The target is a PIN domain-containing protein from *Treponema*, possibly one domain of a longer chain; PIN domains are commonly nucleases that cut RNA. The binder is an antibody Fv, a heavy and a light variable domain, numbered sequentially along each chain. Every structure and every effect on binding described here is computed, a reasonable guess from a prediction model and not a laboratory result.

Target sequence: MKPYLSKRIGLSVISEMELLSFPEITASEEQRVRLLINDCTVLFLTENIKNKAVILRRTYKIKLPDAIIAATAIENNLQLVTADREFKQIAELDLIPIKPALS

Starting design: VH: EVKLVESGGGLGQPGGSLRLSCATSGFEDDDDNSNWARQPPGKALEWLGFIRDGDDGTTTEYSASVKGRFTISRDNSQGILYLQMNTLRAEDSATYYCARREGNRGYYWGQGTSVTVSS VL: DVLMTQTPLSLPVSLGDQASISCRFSQSELYKNYNFPIEWYLQKSGQSPKLLIYKVSNRDSGVPDRFSGSGSGTDFTLKISRVEAEDLGVYYCFQLFDGKYTFGGGTKLEIK

The starting design is modelled across a helix and the loop after it (target Lys52 to Lys61) and a second segment running from target Asp84 to Leu95. The heavy chain is strongly acidic where it meets the second segment: heavy Asp29 and Asp31 form salt bridges with target Lys88, heavy Asp31 and Asp53 pair with target Arg85, and heavy Asp30 reaches target Lys99. Heavy Asp55 sits less comfortably, close to target Asp84, which carries the same charge. The light chain covers the helix with a greasier surface. Light Leu30, Tyr31 and Tyr34 rest against target Ile55, light Leu96 lies on target Thr59 and Tyr60, and the backbone of light Gly99 hydrogen-bonds to the backbone of target Arg58 and Thr59. This design is the first reference.

## Heavy Asp53→Tyr

This change in CDR-H2 is predicted to leave binding about where it was, so the reference stays. In the reference, heavy Asp53 forms a salt bridge with target Arg85. Tyr53 gives that up and lays its ring against the same arginine, while a salt bridge from heavy Asp56 to target Lys63 disappears. Contact between an aromatic ring and the long arginine side chain may roughly repay the lost charge pair.

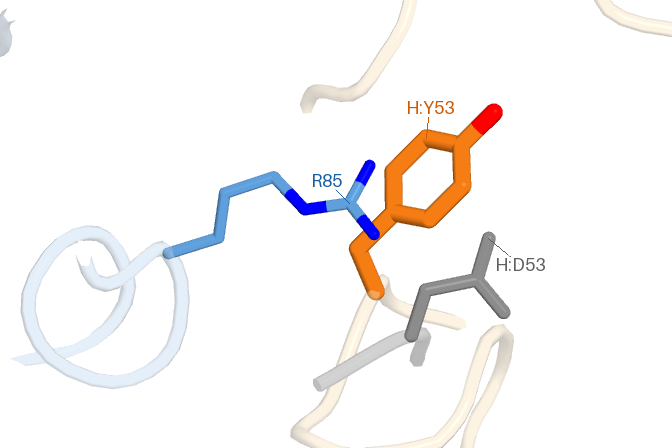
Heavy Asp53→Tyr beside target Arg85, with the old side chain in gray, the new one in orange and the target in blue. These views use one predicted model apiece and draw its polar contacts as dashes; the text counts only contacts that most of the models share.

## Light Leu96→Tyr

Binding is predicted to diminish greatly with this CDR-L3 change, and the reference is kept. Light Leu96 lies against target Thr59 and Tyr60. The model does not settle on a trustworthy placement for the tyrosine variant, so its contacts cannot be read. The larger, more polar side chain may suit this spot poorly, but that is only a guess.

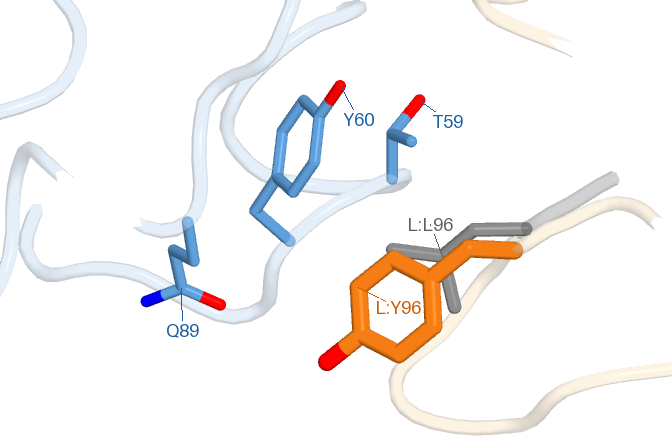
Light Leu96→Tyr, shown with target Thr59, Tyr60 and Gln89.

## Light Gly99→Arg

This CDR-L3 change is predicted to boost binding, and the variant becomes the new reference. Gly99 has no side chain and meets the target only through its backbone, at target Arg58 and Thr59. Arg99 keeps the backbone bond to Thr59 and adds side-chain contact with target Tyr60 and Lys61. Nearby, light Tyr31 gains a hydrogen bond to target Arg58, and the backbone of light Asp98 now bonds to that of the same residue. Two light-chain contacts are lost, Leu30 with target Val54 and Lys55 with target Ala91. The likely benefit is reach: a long side chain covers target surface that glycine leaves bare.

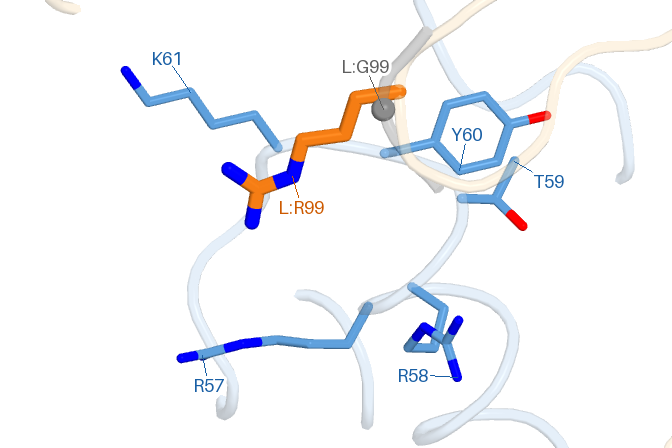
Light Gly99→Arg near target Arg57, Arg58, Thr59, Tyr60 and Lys61.

## Light Leu96→Pro

With Arg99 in place, proline at light position 96 is predicted to diminish binding greatly, and the reference does not change. Leucine's contacts here are again with target Thr59 and Tyr60. As with tyrosine at this position, the variant's predicted placement is too uncertain to interpret, so the contacts offer no explanation.

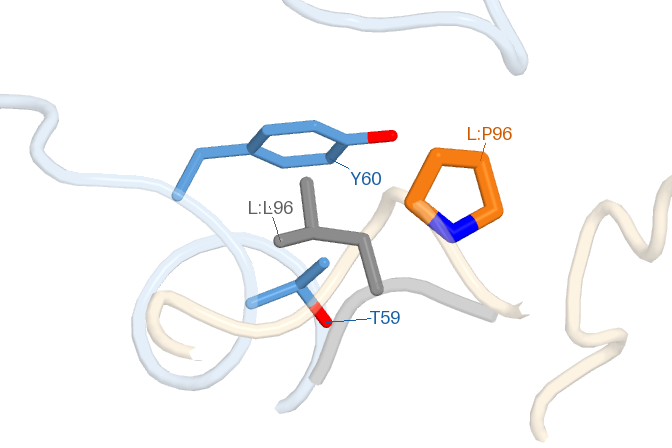
Light Leu96→Pro, with the variant laid onto the earlier design's pose, near target Thr59 and Tyr60.

## Heavy Asn33→Pro

The model expects weaker binding from this CDR-H1 change, which is not carried forward. Neither Asn33 nor Pro33 holds a steady contact with the target, so any effect must be indirect. Heavy Asp55 no longer rests on target Arg85, and light Asp98 loses its backbone bond to target Arg58, while light Leu30 regains contact with target Val54. Proline restricts the backbone, which may disturb how the loop is held.

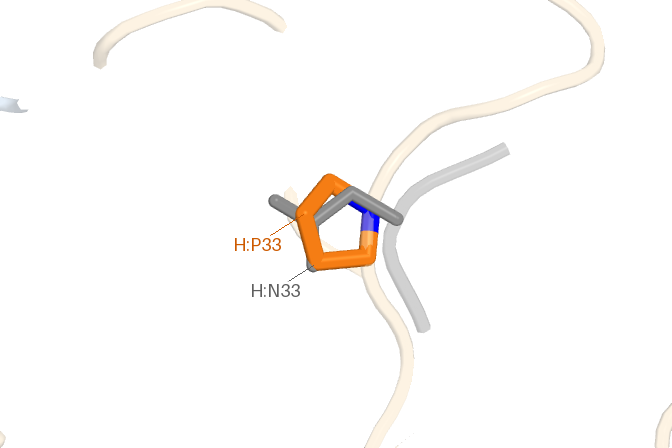
Heavy Asn33→Pro, where no target residue is close enough to be drawn.

## Light Leu96→Val

Valine at this CDR-L3 position is also predicted to diminish binding, and the reference stands. Val96 still touches target Thr59 but no longer reaches target Tyr60. On the heavy chain, Arg52, Thr59 and Glu61 gain contacts with target Tyr60 or Lys61, whereas Asp31 loses its salt bridge with target Lys88 and Asp55 loses its hold on target Arg85. Valine is shorter than leucine, and the missing contact with Tyr60 probably contributes to the drop.

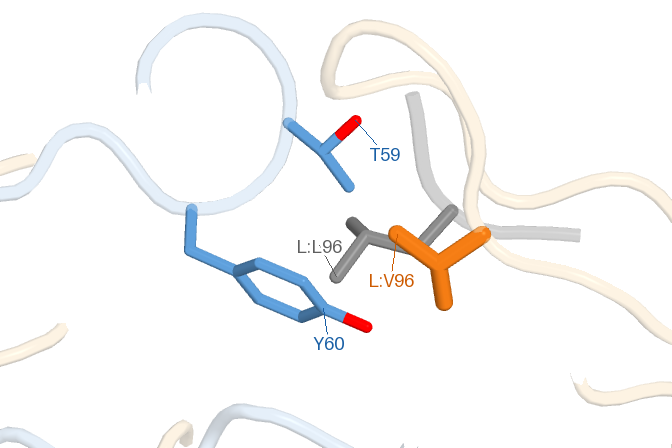
Light Leu96→Val against target Thr59 and Tyr60.

## Heavy Gly103→Ile

A boost in binding is predicted for this CDR-H3 change, and the variant, which also carries light Arg99, is the new reference. Gly103 makes no steady contact with the target, whereas Ile103 lies against target Lys88 and Leu95. Its neighbors engage as well: the side chain of heavy Arg101 bonds to the backbone of target Lys88, and heavy Asn104 contacts target Asp94 and bonds to the backbone of Leu95. In exchange, light Asp98 loses its bonds to target Arg58. A plausible reason is that isoleucine supplies a hydrophobic surface where glycine offered none.

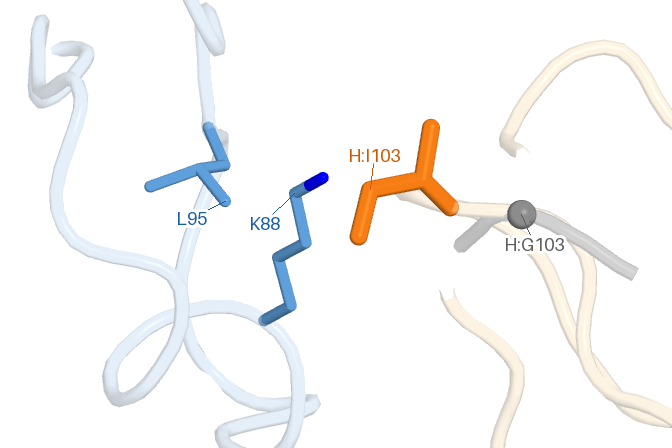
Heavy Gly103→Ile beside target Lys88 and Leu95.

## Heavy Asp55→Tyr

This CDR-H2 change is predicted to have little effect on binding, and the reference is retained. Asp55 has a mixed role: it forms a salt bridge with target Arg85 but sits near the like-charged target Asp84 and Glu86. Tyr55 leaves that group and settles on target Lys61, Ile62 and Lys63, with a backbone-to-backbone bond to Lys61. Heavy Arg52 shifts too, trading target Glu86 and Gln89 for contacts at Thr59 and Tyr60. The new contacts appear to offset the lost ones.

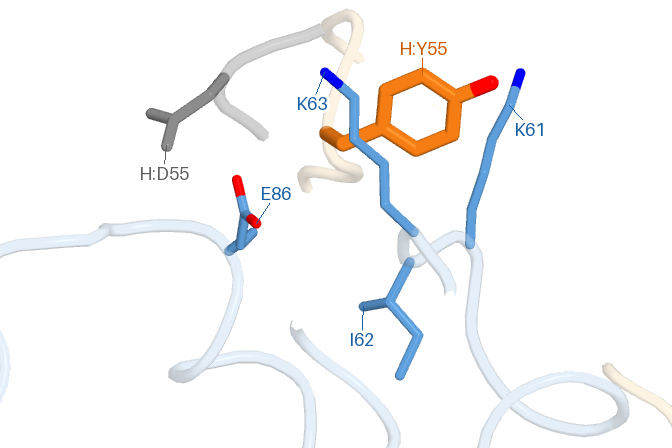
Heavy Asp55→Tyr, with the old binder laid onto the new pose, near target Lys61, Ile62, Lys63 and Glu86.

## Heavy Asp56→Tyr

Predicted binding is again nearly unchanged, and the reference remains. Asp56, also in CDR-H2, bonds through its backbone to target Glu86, although its acidic side chain lies close to that residue's matching charge. Tyr56 instead hydrogen-bonds to target Lys63 and rests on both Lys63 and Glu86. Removing the like-charge clash may be balanced by losing the backbone bond.

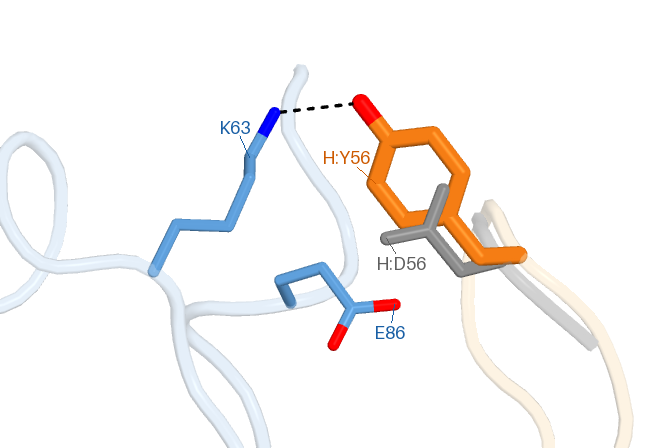
Heavy Asp56→Tyr near target Lys63 and Glu86.

## Heavy Asp55→Asn

Asparagine at heavy position 55 is predicted to bind about as well as the reference, which is kept. The change removes the charge while nearly preserving the size. The salt bridge and other contacts with target Arg85 go, but the backbone bond to target Glu86 stays and a hydrogen bond to target Asp84 appears. As with tyrosine here, losing the attraction to Arg85 may be offset by no longer placing a negative charge beside Asp84 and Glu86.

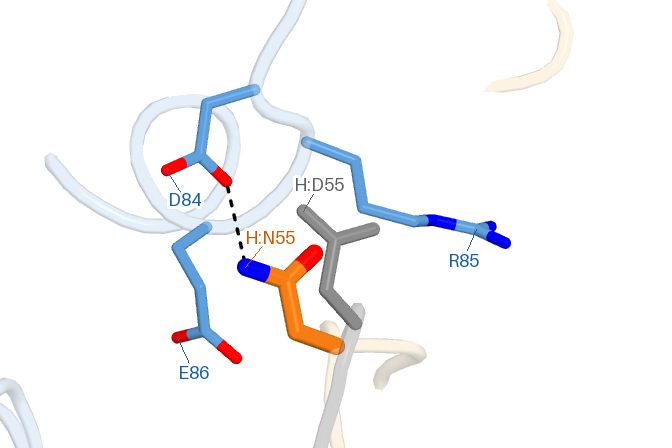
Heavy Asp55→Asn near target Asp84, Arg85 and Glu86.

## Heavy Arg52→Leu

No clear shift in binding is predicted for this CDR-H2 change, and the reference stays in place. Arg52 forms a salt bridge with target Glu86, hydrogen-bonds to target Gln89 and rests against Gln89. Leu52 retains only the last of these. The polar contacts may therefore add little on balance, perhaps because this long, charged side chain is costly to bury.

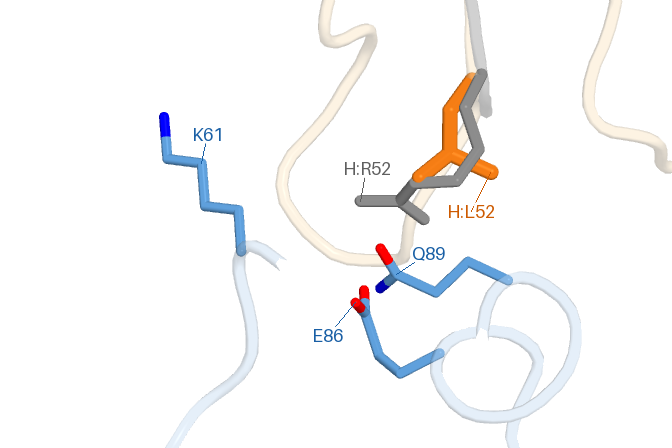
Heavy Arg52→Leu near target Lys61, Glu86 and Gln89.

## Light Tyr31→Thr

Here the prediction is for diminished binding, and the variant is set aside. Tyr31, in CDR-L1, lays its ring on target Ile55, while Thr31 makes only marginal contact with it. Light Phe97 moves onto Ile55 and light Asp98 pairs with target Arg58, but light Arg99 loses its backbone bond to target Thr59. Threonine's smaller, non-aromatic side chain likely covers too little of the hydrophobic isoleucine.

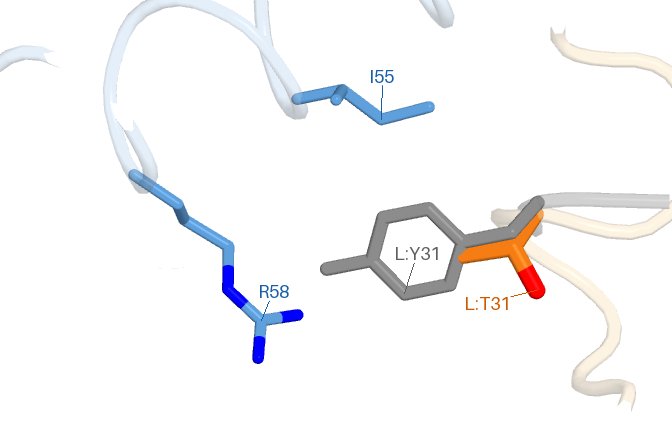
Light Tyr31→Thr near target Ile55 and Arg58.

## Light Tyr34→Asp

This CDR-L1 change is likewise predicted to diminish binding, leaving the reference as it was. Tyr34 touches target Lys52, Ile55 and Glu92 and hydrogen-bonds to Glu92. Asp34 gains a salt bridge with Lys52 and keeps some contact with Ile55, but its contacts with Glu92 are gone. Swapping a broad aromatic side chain for a small acidic one probably costs surface coverage, and a negative charge is a poor match for Glu92.

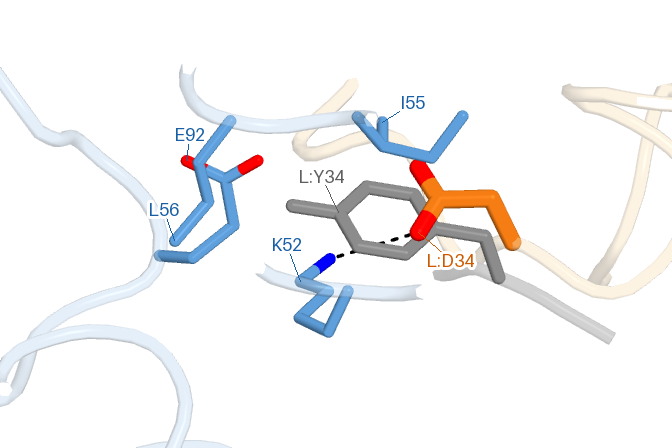
Light Tyr34→Asp near target Lys52, Ile55, Leu56 and Glu92.

## Light Leu96→Pro, with heavy Ile103 present

Proline returns to light position 96, now alongside both light Arg99 and heavy Ile103, and this time it is predicted to boost binding. The variant becomes the reference. Pro96 keeps leucine's contacts with target Thr59 and Tyr60, light Arg99 regains its backbone bond to target Arg58, and heavy Arg52 bonds to the backbone of target Lys61. Proline's rigidity may help hold the loop in a useful shape. Heavy Ile103 is the only sequence difference from the earlier proline variant, but the contacts do not show why it would reverse the result, so this gain deserves caution.

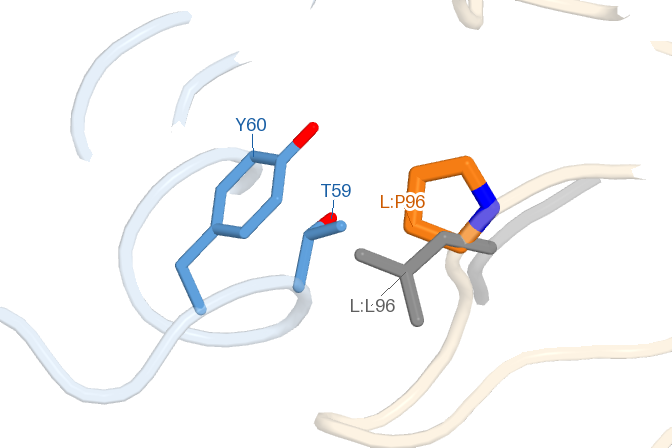
Light Leu96→Pro against target Thr59 and Tyr60.

## Light Asp98→Arg

Reversing the charge at this CDR-L3 position is predicted to leave binding much the same, and the reference is unchanged. Both Asp98 and Arg98 only graze target Arg58 and Thr59. Heavy Asp55 and Asp56 gain salt bridges with target Arg85 and Lys63, while heavy Asp31 loses its own with Arg85. With so little direct contact, the side chain's charge seems to matter little here.

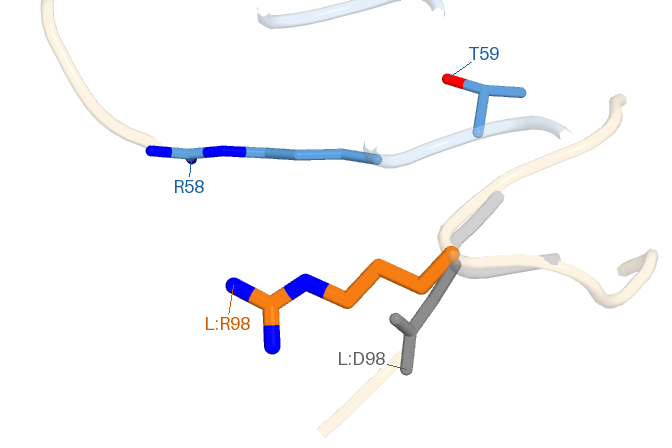
Light Asp98→Arg near target Arg58 and Thr59.

## Light Asp98→Glu

Glutamate at the same position is predicted to diminish binding greatly, so the reference holds. Glu98 makes the same slight contact with target Arg58 and Thr59 as aspartate. The visible losses are on the heavy chain, where Arg52 gives up its bonds to target Lys61 and Glu86, and Gly54 its backbone bond to target Arg85. Neither charge nor length explains the drop, since glutamate keeps the charge and the longer arginine is tolerated.

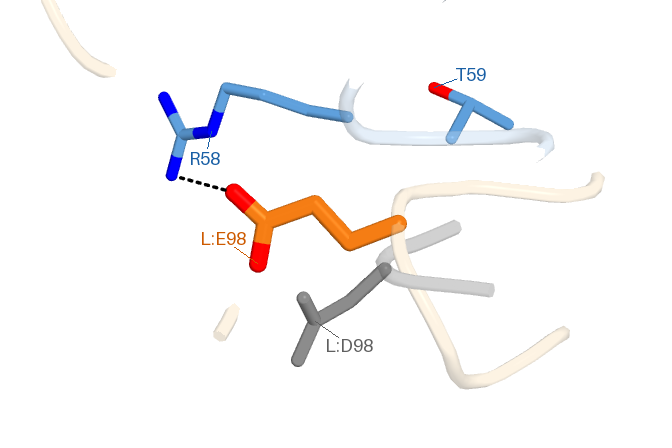
Light Asp98→Glu near target Arg58 and Thr59.

## Heavy Gly54→Ser

Serine at this CDR-H2 position is predicted to bind about as well as the reference, and it is not adopted. Gly54 contributes a backbone hydrogen bond to target Arg85. Ser54 lacks that bond and only brushes target Arg85 and Glu86, and heavy Asp31 and Asp55 also loosen their contacts with Arg85. Those losses look unfavorable, so the contacts do not explain why the prediction holds steady.

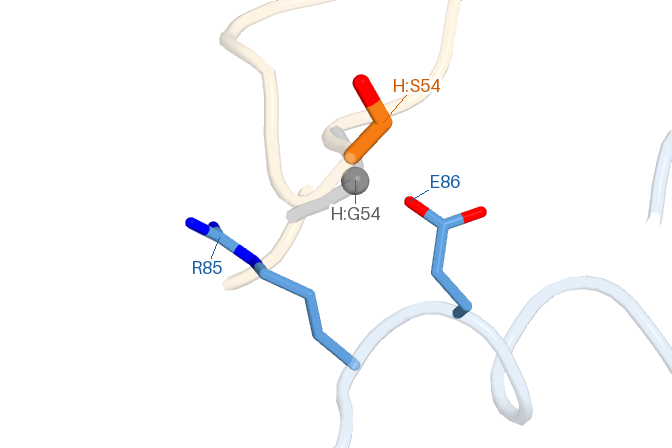
Heavy Gly54→Ser near target Arg85 and Glu86.

## The final design

The best design carries three changes from the start: light Gly99→Arg, heavy Gly103→Ile and light Leu96→Pro. Together they are predicted to boost binding greatly over the starting design, although the modelled interface earns only moderate confidence.

Final design: VH: EVKLVESGGGLGQPGGSLRLSCATSGFEDDDDNSNWARQPPGKALEWLGFIRDGDDGTTTEYSASVKGRFTISRDNSQGILYLQMNTLRAEDSATYYCARREINRGYYWGQGTSVTVSS VL: DVLMTQTPLSLPVSLGDQASISCRFSQSELYKNYNFPIEWYLQKSGQSPKLLIYKVSNRDSGVPDRFSGSGSGTDFTLKISRVEAEDLGVYYCFQPFDRKYTFGGGTKLEIK

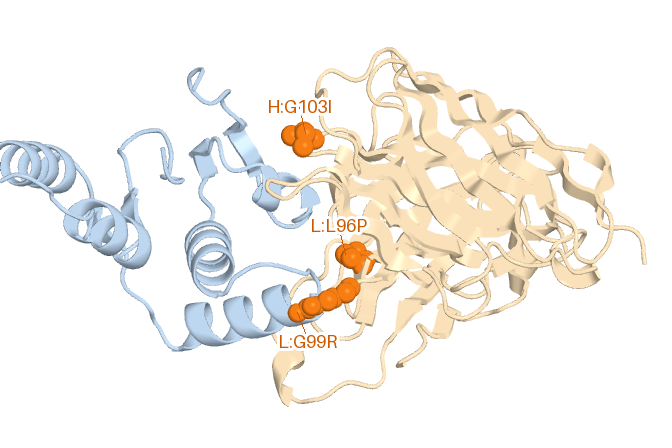
The whole final complex, with the target in pale blue, the binder in pale orange and the changed side chains as orange spheres.

## What this target wants from a binder

The predictions favor a light chain that covers the target helix with broad aromatic side chains. Tyrosine at light positions 31 and 34 suits target Ile55 and its surroundings, and replacing either with something smaller is predicted to cost binding. At light position 99, a long side chain that extends over target Tyr60 and Lys61 is preferred to glycine.

Light position 96 needs a compact, nonpolar side chain that touches both target Thr59 and Tyr60. Valine falls short and tyrosine fares badly. Proline is favored only with heavy Ile103 present, so the two are best kept together. At light position 98, aspartate or arginine is acceptable, but glutamate is best avoided, for reasons the contacts leave open.

On the heavy chain, position 103 favors a hydrophobic side chain against target Lys88 and Leu95. The acidic residues in CDR-H1, Asp29 and Asp31, match the positive charges of target Lys88 and Arg85, though neither was itself varied. CDR-H2 is more forgiving: single changes at positions 52 to 56 leave predicted binding about level, so no one charge pair there appears essential. Proline at heavy position 33 is best avoided, even though that residue does not touch the target.